Side-chain swaps in a nanobody against an actinomycete secreted protein

The target was a secreted protein from Actinomycetes: MTVFAALGTAVASTAAPALADGDNSIKVTGVGPENVGVDYTCASNAGVVAIKALAGAPDADRPSASGAQSPVTCDGSPQSDVVVLTGAKLAKGQQVQVRVALVTGDDTVVSGYANVYTLG

Starting nanobody (numbered sequentially along the chain): QVQLVESGGALVQPGGSLRLSCAASGRTDGIISMRWYRQAPGKEREWVAYIDLRDGSTLYEDSVKGRFTISRDDARNTVYLQMNSLKPEDTAVYYCAAKRYENGRMYDYWGQGTQVTVSS

Predicted complex (target, then binder):
């Protein structure tokens, strides 16, 4: 199971392409010690209320850090935001799997993105 | 602190053209994207055009595709909206907005708007 399996939805565990659902998409644009930058788009009728992020060692069964960002802007236009992480601080040189998702109020994943990074 | 000032709004006849400007001043380093919104009386504000200043890519709301063009002049810290083939339904206050990344956070800035009126 991937890091997102802890949120009740299975997602690919390696560098998978962004899951597109029409007008809904998200990707990671940067990873810092306590935050994750994202670019996203969501439709006004998609029910998306938040961005969730998980981070941890690529081999770990569970994330070491997590965060959520709300509110989000869903007007169909491209958006950029930052999700602040809580938990273990990510260290320079650390290899980290990061997963981000656009989620509804009942935690249904509308679009997700995952990749592995080495913090500079 | 970023200040955005829109200009160029006017009264024009149907079929006419107009160019709006959005001049950014203050702490403009770190602006990653700019966009145009519009709001007609009694209606919700709607997205019109987007430009990503990181790679120059653009995107348009469907009703303005082929008629409106967003562009930038980095030397003047200014973004333009060229509006051609104007229709009465394009009548609105047009707002410029910017996203700025600083110190691990994303900030939104808005101008005060410029009035465009399309009528005979």
């Amino acid at each position: 199971m991937t890091v997102f399996a802890a949120l009740g939805t299975a997602v690919a565990s390696t560098a998978a392409p962004a899951l597109a659902d029409g007008d809904n998409s998200i990707k990671v644009t940067g990873v810092g010690p306590e935050n994750v930058g994202v670019d996203y788009t969501c439709a006004s009728n998609a029910g998306v209320v938040a961005i969730k992020a998980l981070a941890g060692a690529p081999d770990a069964d569970r994330p070491s850090a997590s965060g959520a960002q709300s509110p989000v802007t869903c007007d169909g236009s491209p958006q950029s935001d930052v999700v602040v992480l809580t938990g273990a601080k990510l260290a320079k040189g650390q290899q980290v799997q990061v997963r981000v998702a656009l989620v509804t109020g009942d935690d249904t994943v509308v679009s997700g993105y995952a990749n592995v990074y080495t913090l500079g | 602190q970023v200040q955005l000032v829109e200009s160029g709004g006017a009264l024009v006849q149907p079929g006419g053209s107009l160019r709006l400007s959005c001049a950014a001043s203050g702490r403009t380093d770190g602006i990653i994207s700019m966009r145009w919104y519009r709001q007609a009386p009694g209606k919700e504000r709607e997205w019109v055009a987007y430009i990503d200043l990181r790679d120059g890519s653009t995107l348009y709301e469907d009703s303005v595709k082929g008629r409106f063009t967003i562009s930038r002049d980095d030397a003047r810290n200014t973004v333009y909206l060229q509006m051609n083939s104007l229709k009465p339904e394009d009548t609105a206050v047009y707002y410029c907005a910017a996203k700025r990344y600083e110190n691990g956070r994303m900030y939104d800035y808005w101008g005060q708007g410029t009035q465009v009126t399309v009528s005979s």

All structures and binding outcomes below were predicted by computation, and none was measured.

1. Arg105Lys changed a CDR3 residue that only grazed target Val82. The mutant was predicted to bind far less avidly than the starting nanobody, which remained the template, the best design so far. No reliable bound position emerged, a result that the marginal contact of Arg105 did not explain.

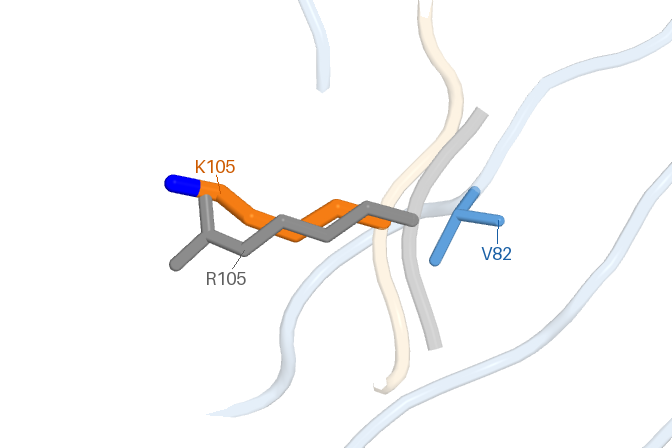
Arg105Lys near target Val82, with the old side chain gray, the new one orange and the target residue blue. Only one of the repeated predictions is pictured each time, with dashes for its possible hydrogen bonds; the text follows the consensus of the predictions, so the two can differ.

2. Leu59Phe enlarged a CDR2 residue that rested against target Pro78. According to the prediction, the swap left the binder about as good at holding the target, and it was not kept. Phe59 still met Pro78, but hydrogen bonds disappeared from binder Tyr37 to target Asp75 and from binder Lys99 to target Gln79 and the Ser80 backbone. The extra bulk apparently offered no net benefit.

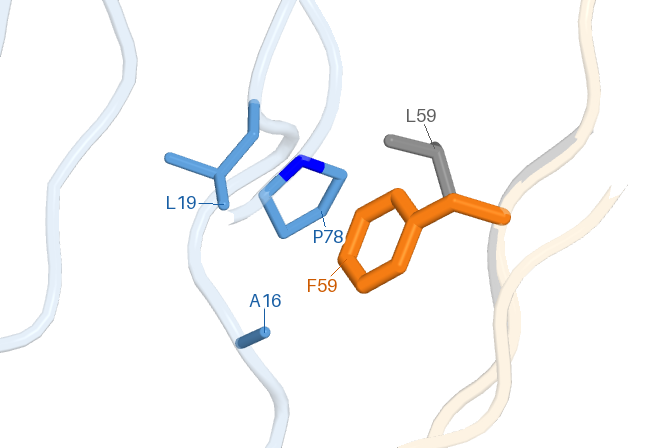
Leu59Phe with target Ala16, Leu19 and Pro78, the old binder superposed on the new pose.

3. Arg35Gly was paired with Gly104His. In CDR1, Arg35 had hydrogen-bonded to target Gln79 and the Pro78 backbone, while in CDR3 the Gly104 backbone had bonded to target Asn35. Predicted engagement with the target faded sharply, and the complex could not be modelled with confidence. Lost arginine bonds or crowding by histidine could have been responsible.

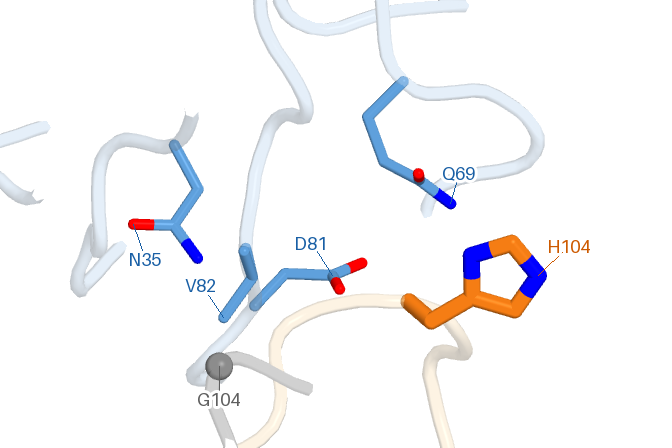
Gly104His superposed on the template pose, with target Asn35, Gln69, Asp81 and Val82.

4. Asp52Ser removed a CDR2 negative charge that lay close to the like charge of target Asp39. The mutant was expected to bind far less avidly than the template and had no dependable placement. Relieving repulsion would ordinarily help, so the contacts did not explain this. Asp52 may have helped organize its own loop.

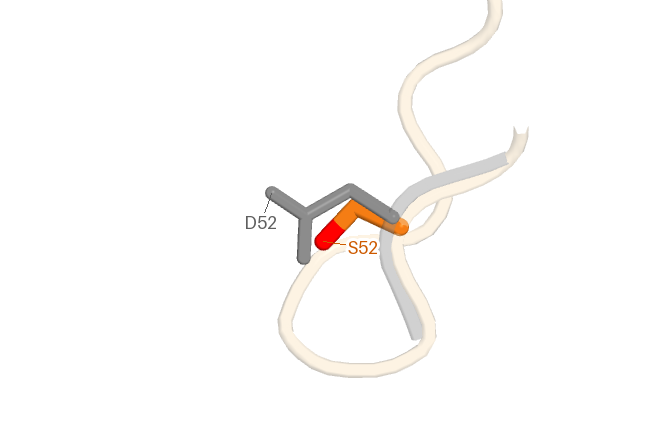
Asp52Ser superposed on the template pose.

5. Tyr50Arg in CDR2 and Tyr101Gly in CDR3 replaced rings that lay against target Pro78 and Val82, respectively. In the prediction, the pair made the binder much worse at holding the target, with no convincing complex. Loss of nonpolar packing was a plausible cause, although neither swap was tested alone.

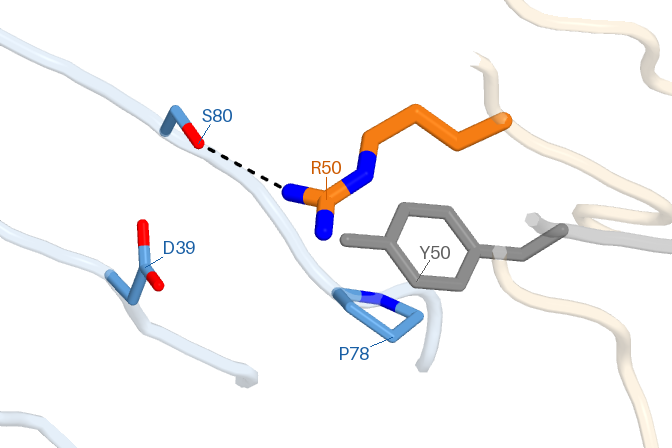
Tyr50Arg with target Asp39, Pro78 and Ser80.

6. Arg35Ser and Gly104Glu altered the arginine bonded to target Pro78 and Gln79 and the glycine bonded to target Asn35. Modelled engagement fell steeply, leaving the new contacts uncertain. Serine may have lacked the reach of arginine, or glutamate may have suited an already acidic surface poorly.

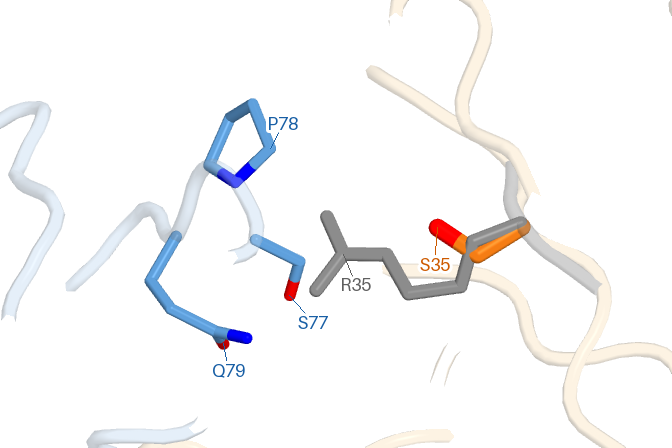
Arg35Ser superposed on the template pose, with target Ser77, Pro78 and Gln79.

7. Asn103Gly and Gly104Ser changed adjacent CDR3 residues. Asn103 had made no lasting target contact, whereas Gly104 had bonded to target Asn35. The mutant was predicted to bind far less avidly than the template and could not be placed reliably. Moving the flexible glycine by one position may have changed the preferred shape of the loop.

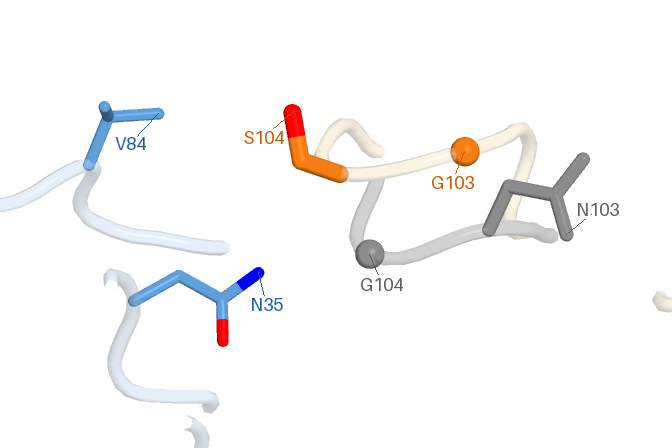
Asn103Gly and Gly104Ser with target Asn35 and Val84.

8. Arg54Tyr replaced the CDR2 residue that formed a salt bridge with target Asp39. By the prediction, the swap made the binder far worse at holding the target. No trustworthy arrangement was found, probably because neutral tyrosine could not supply the charge pairing.

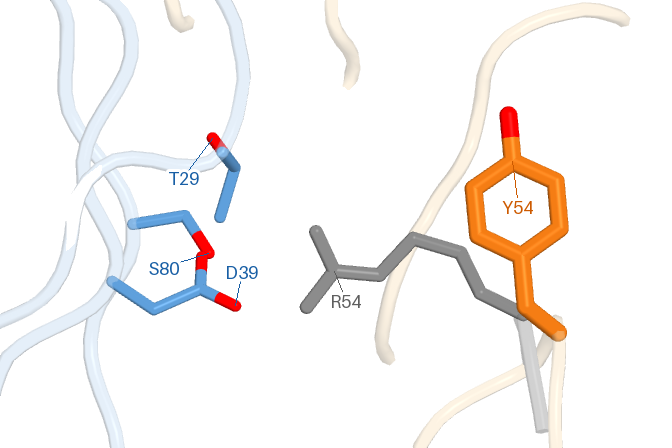
Arg54Tyr superposed on the template pose, with target Thr29, Asp39 and Ser80.

9. Arg100Trp and Met106Phe introduced aromatic rings into CDR3. Arg100 had lacked a steady target partner, while Met106 had lain across target Ser80 and Asp81. Computed engagement weakened greatly, and the binding geometry was unresolved. Either ring might have distorted the loop or its fit to the target.

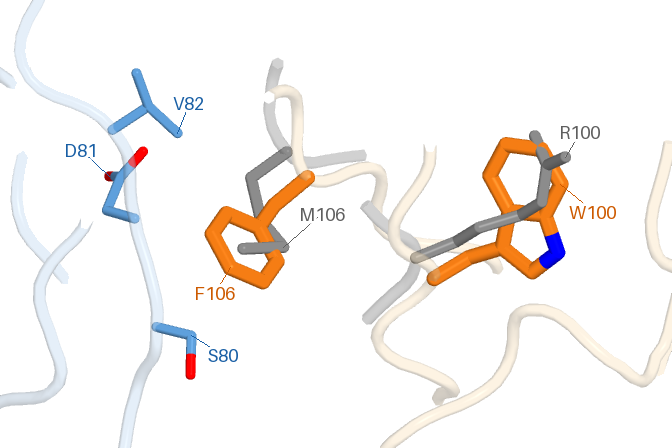
Arg100Trp and Met106Phe with target Ser80, Asp81 and Val82.

10. Gly104Ser alone added a small polar side chain where the binder backbone had bonded to target Asn35. The mutant was expected to bind about as well as the template and was not adopted. Ser104 also hydrogen-bonded to Asn35. In the framework, Tyr37 gained packing against target Asp75 and a hydrogen bond to target Ser77, and Trp47 reached target Pro78, but binder Arg35 lost its bond to the Pro78 backbone. Since serine was tolerated, the result for mutant 7 probably arose from Asn103Gly or from the combination.

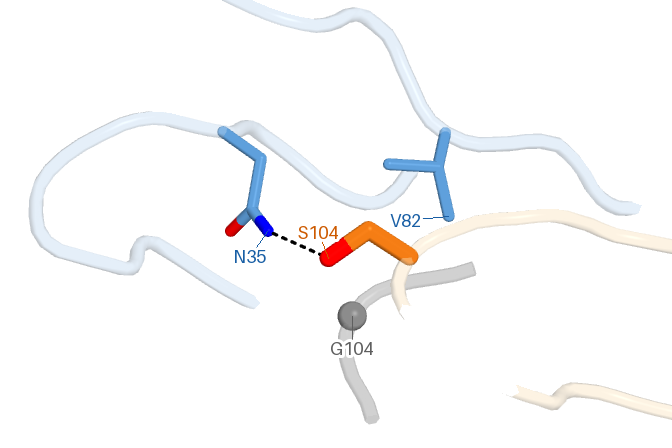
Gly104Ser with target Asn35 and Val82.

11. Ile32Val and Leu59Val shortened a CDR1 residue that brushed target Ser80 and the CDR2 residue resting on target Pro78. According to the prediction, they made the binder better at holding the target, and this mutant became the template. Both valines kept the contacts of their predecessors, which left the gain unexplained and attributable to neither swap alone.

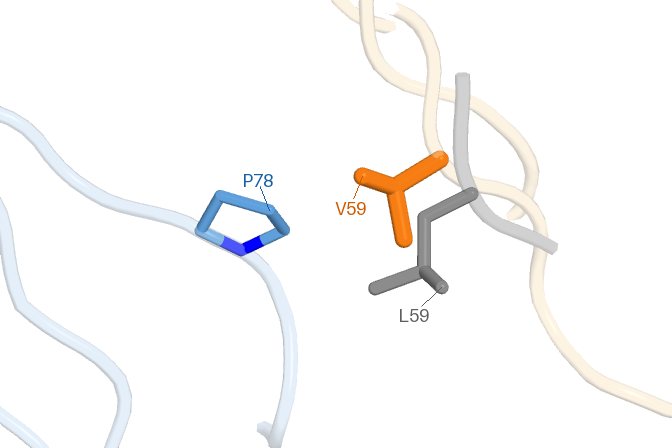
Leu59Val with target Pro78.

12. Val59Leu restored leucine against target Pro78, and Asn103Gly changed a residue with no persistent target contact. Predicted engagement faded, so the template was retained. Leu59 still touched Pro78, and Gly103 found no steady partner. A poorer fit of leucine or a more flexible CDR3 could have accounted for the decline.

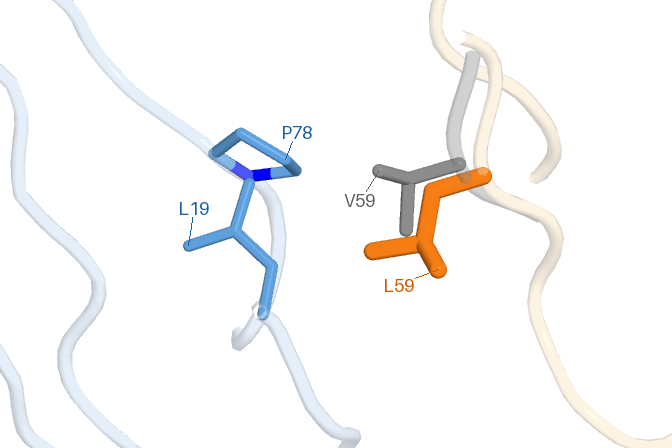
Val59Leu with target Leu19 and Pro78.

13. Val59Leu, at the contact with target Pro78, was combined with Met106Ala, which truncated a side chain spanning target Ser80, Asp81 and Val82. The mutant was predicted to bind far less avidly than the template and gave no credible complex. Because earlier designs had accommodated Leu59, lost methionine packing seemed the likelier cause, though it was not isolated.

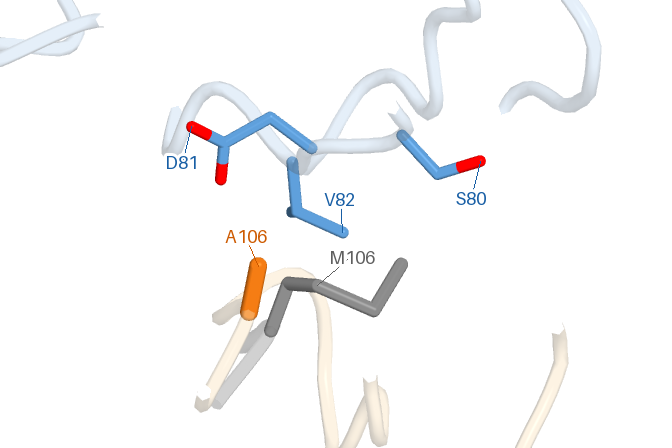
Met106Ala superposed on the template pose, with target Ser80, Asp81 and Val82.

14. Gly104Asn placed an amide side chain at the position whose backbone bonded to target Asn35. In the prediction, the swap improved the binder's hold on the target, and it joined Val32 and Val59 in the template. Asn104 hydrogen-bonded to Asn35 and also rested against target Val84, although binder Lys99 lost its bond to the target Ser80 backbone. Reaching Val84, which neither glycine nor serine had done, may have supplied the advantage.

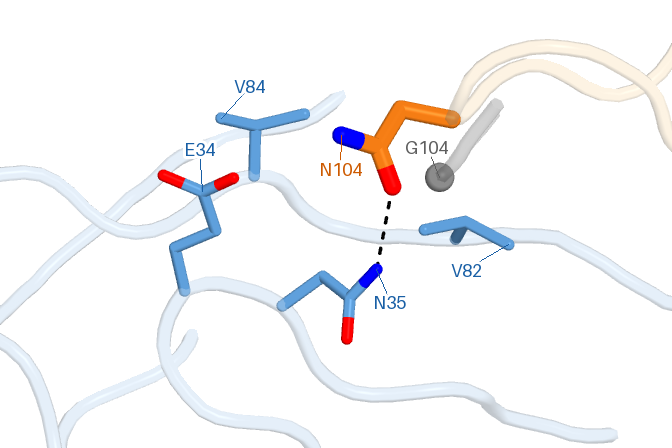
Gly104Asn with target Glu34, Asn35, Val82 and Val84.

15. Met34Phe in CDR1 and Ser57Thr in CDR2 changed residues without any consistent target contact. Modelled engagement intensified, and both swaps entered the template. Neither new residue touched the target steadily, so the contacts gave no explanation. One or both may have stabilized the binding loops from within the nanobody.

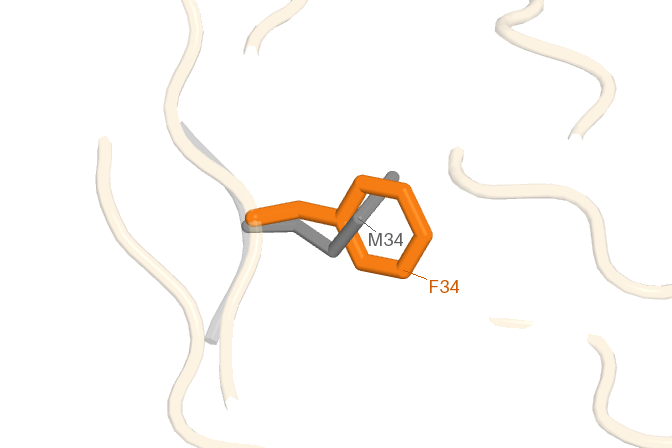
Met34Phe in the nanobody.

16. Met106Phe, now alone, replaced the methionine lying along target Ser80, Asp81 and Val82. The mutant was expected to bind far less avidly than the template. Phe106 covered the same residues, but binder Asn104 no longer reached target Val84. The rigid ring may have shifted CDR3, where flexible methionine had conformed to the target strand.

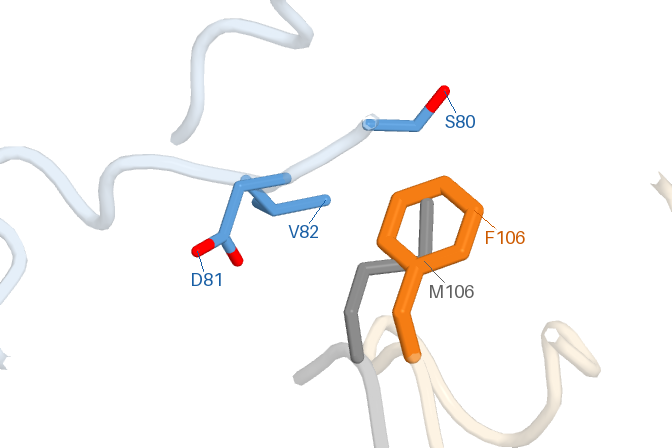
Met106Phe with target Ser80, Asp81 and Val82.

17. Tyr101Val and Met106Lys replaced the ring against target Val82 and the methionine spanning target Ser80 to Val82. According to the prediction, they made the binder much worse at holding the target, and its position could not be established. Valine may have been too short, or charged lysine ill suited to a packing role despite nearby target Asp81.

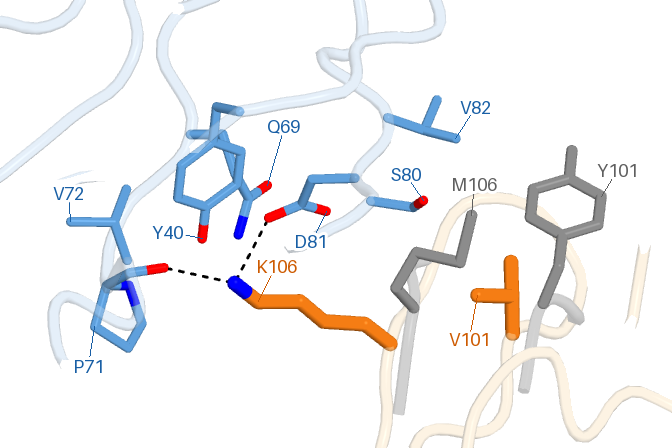
Tyr101Val and Met106Lys with nearby target residues, including Ser80, Asp81 and Val82.

The best design overall was mutant 15, which carried Ile32Val, Met34Phe, Ser57Thr, Leu59Val and Gly104Asn. It was predicted to bind far better than the starting nanobody, and its interface was modelled with confidence.

Final sequence: QVQLVESGGALVQPGGSLRLSCAASGRTDGIVSFRWYRQAPGKEREWVAYIDLRDGTTVYEDSVKGRFTISRDDARNTVYLQMNSLKPEDTAVYYCAAKRYENNRMYDYWGQGTQVTVSS

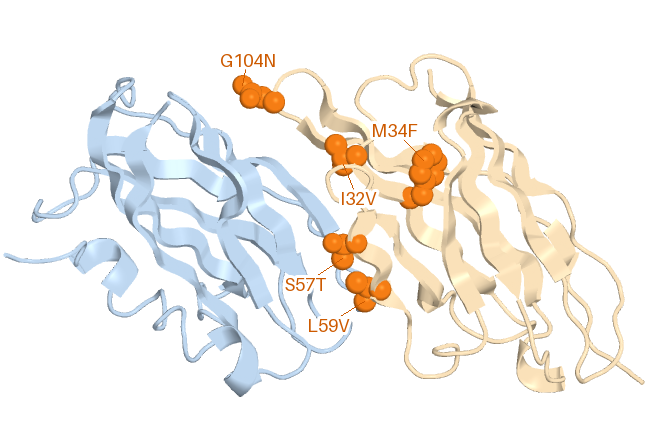
The final complex, with the target pale blue, the binder pale orange and side chains that differ from the start as orange spheres.

The predictions favored a binder that covered the target loop from Asp75 to Pro78 with aromatic and aliphatic side chains. Binder Tyr37 hydrogen-bonded to target Asp75 and Ser77, while binder Trp47, Tyr50 and Val59 gathered around target Pro78. On the target strands, they favored a positive Arg54 opposite target Asp39, a Lys99 hydrogen bond to target Gln79, an aromatic Tyr101 against target Val82, a flexible, nonpolar Met106 along target Ser80 to Val82, and an Asn104 amide reaching target Asn35 and Val84. Binder Val32, Phe34 and Thr57 were favored only as members of paired swaps.

The predictions argued against phenylalanine at binder position 106 and tyrosine at 54. They also disfavored Asp52Ser and Arg105Lys, although the contacts made both look harmless. Replacing binder Arg35, Tyr50, Arg100, Tyr101 or Asn103, or putting alanine or lysine at 106, was disfavored only in combinations, so those cautions were less certain.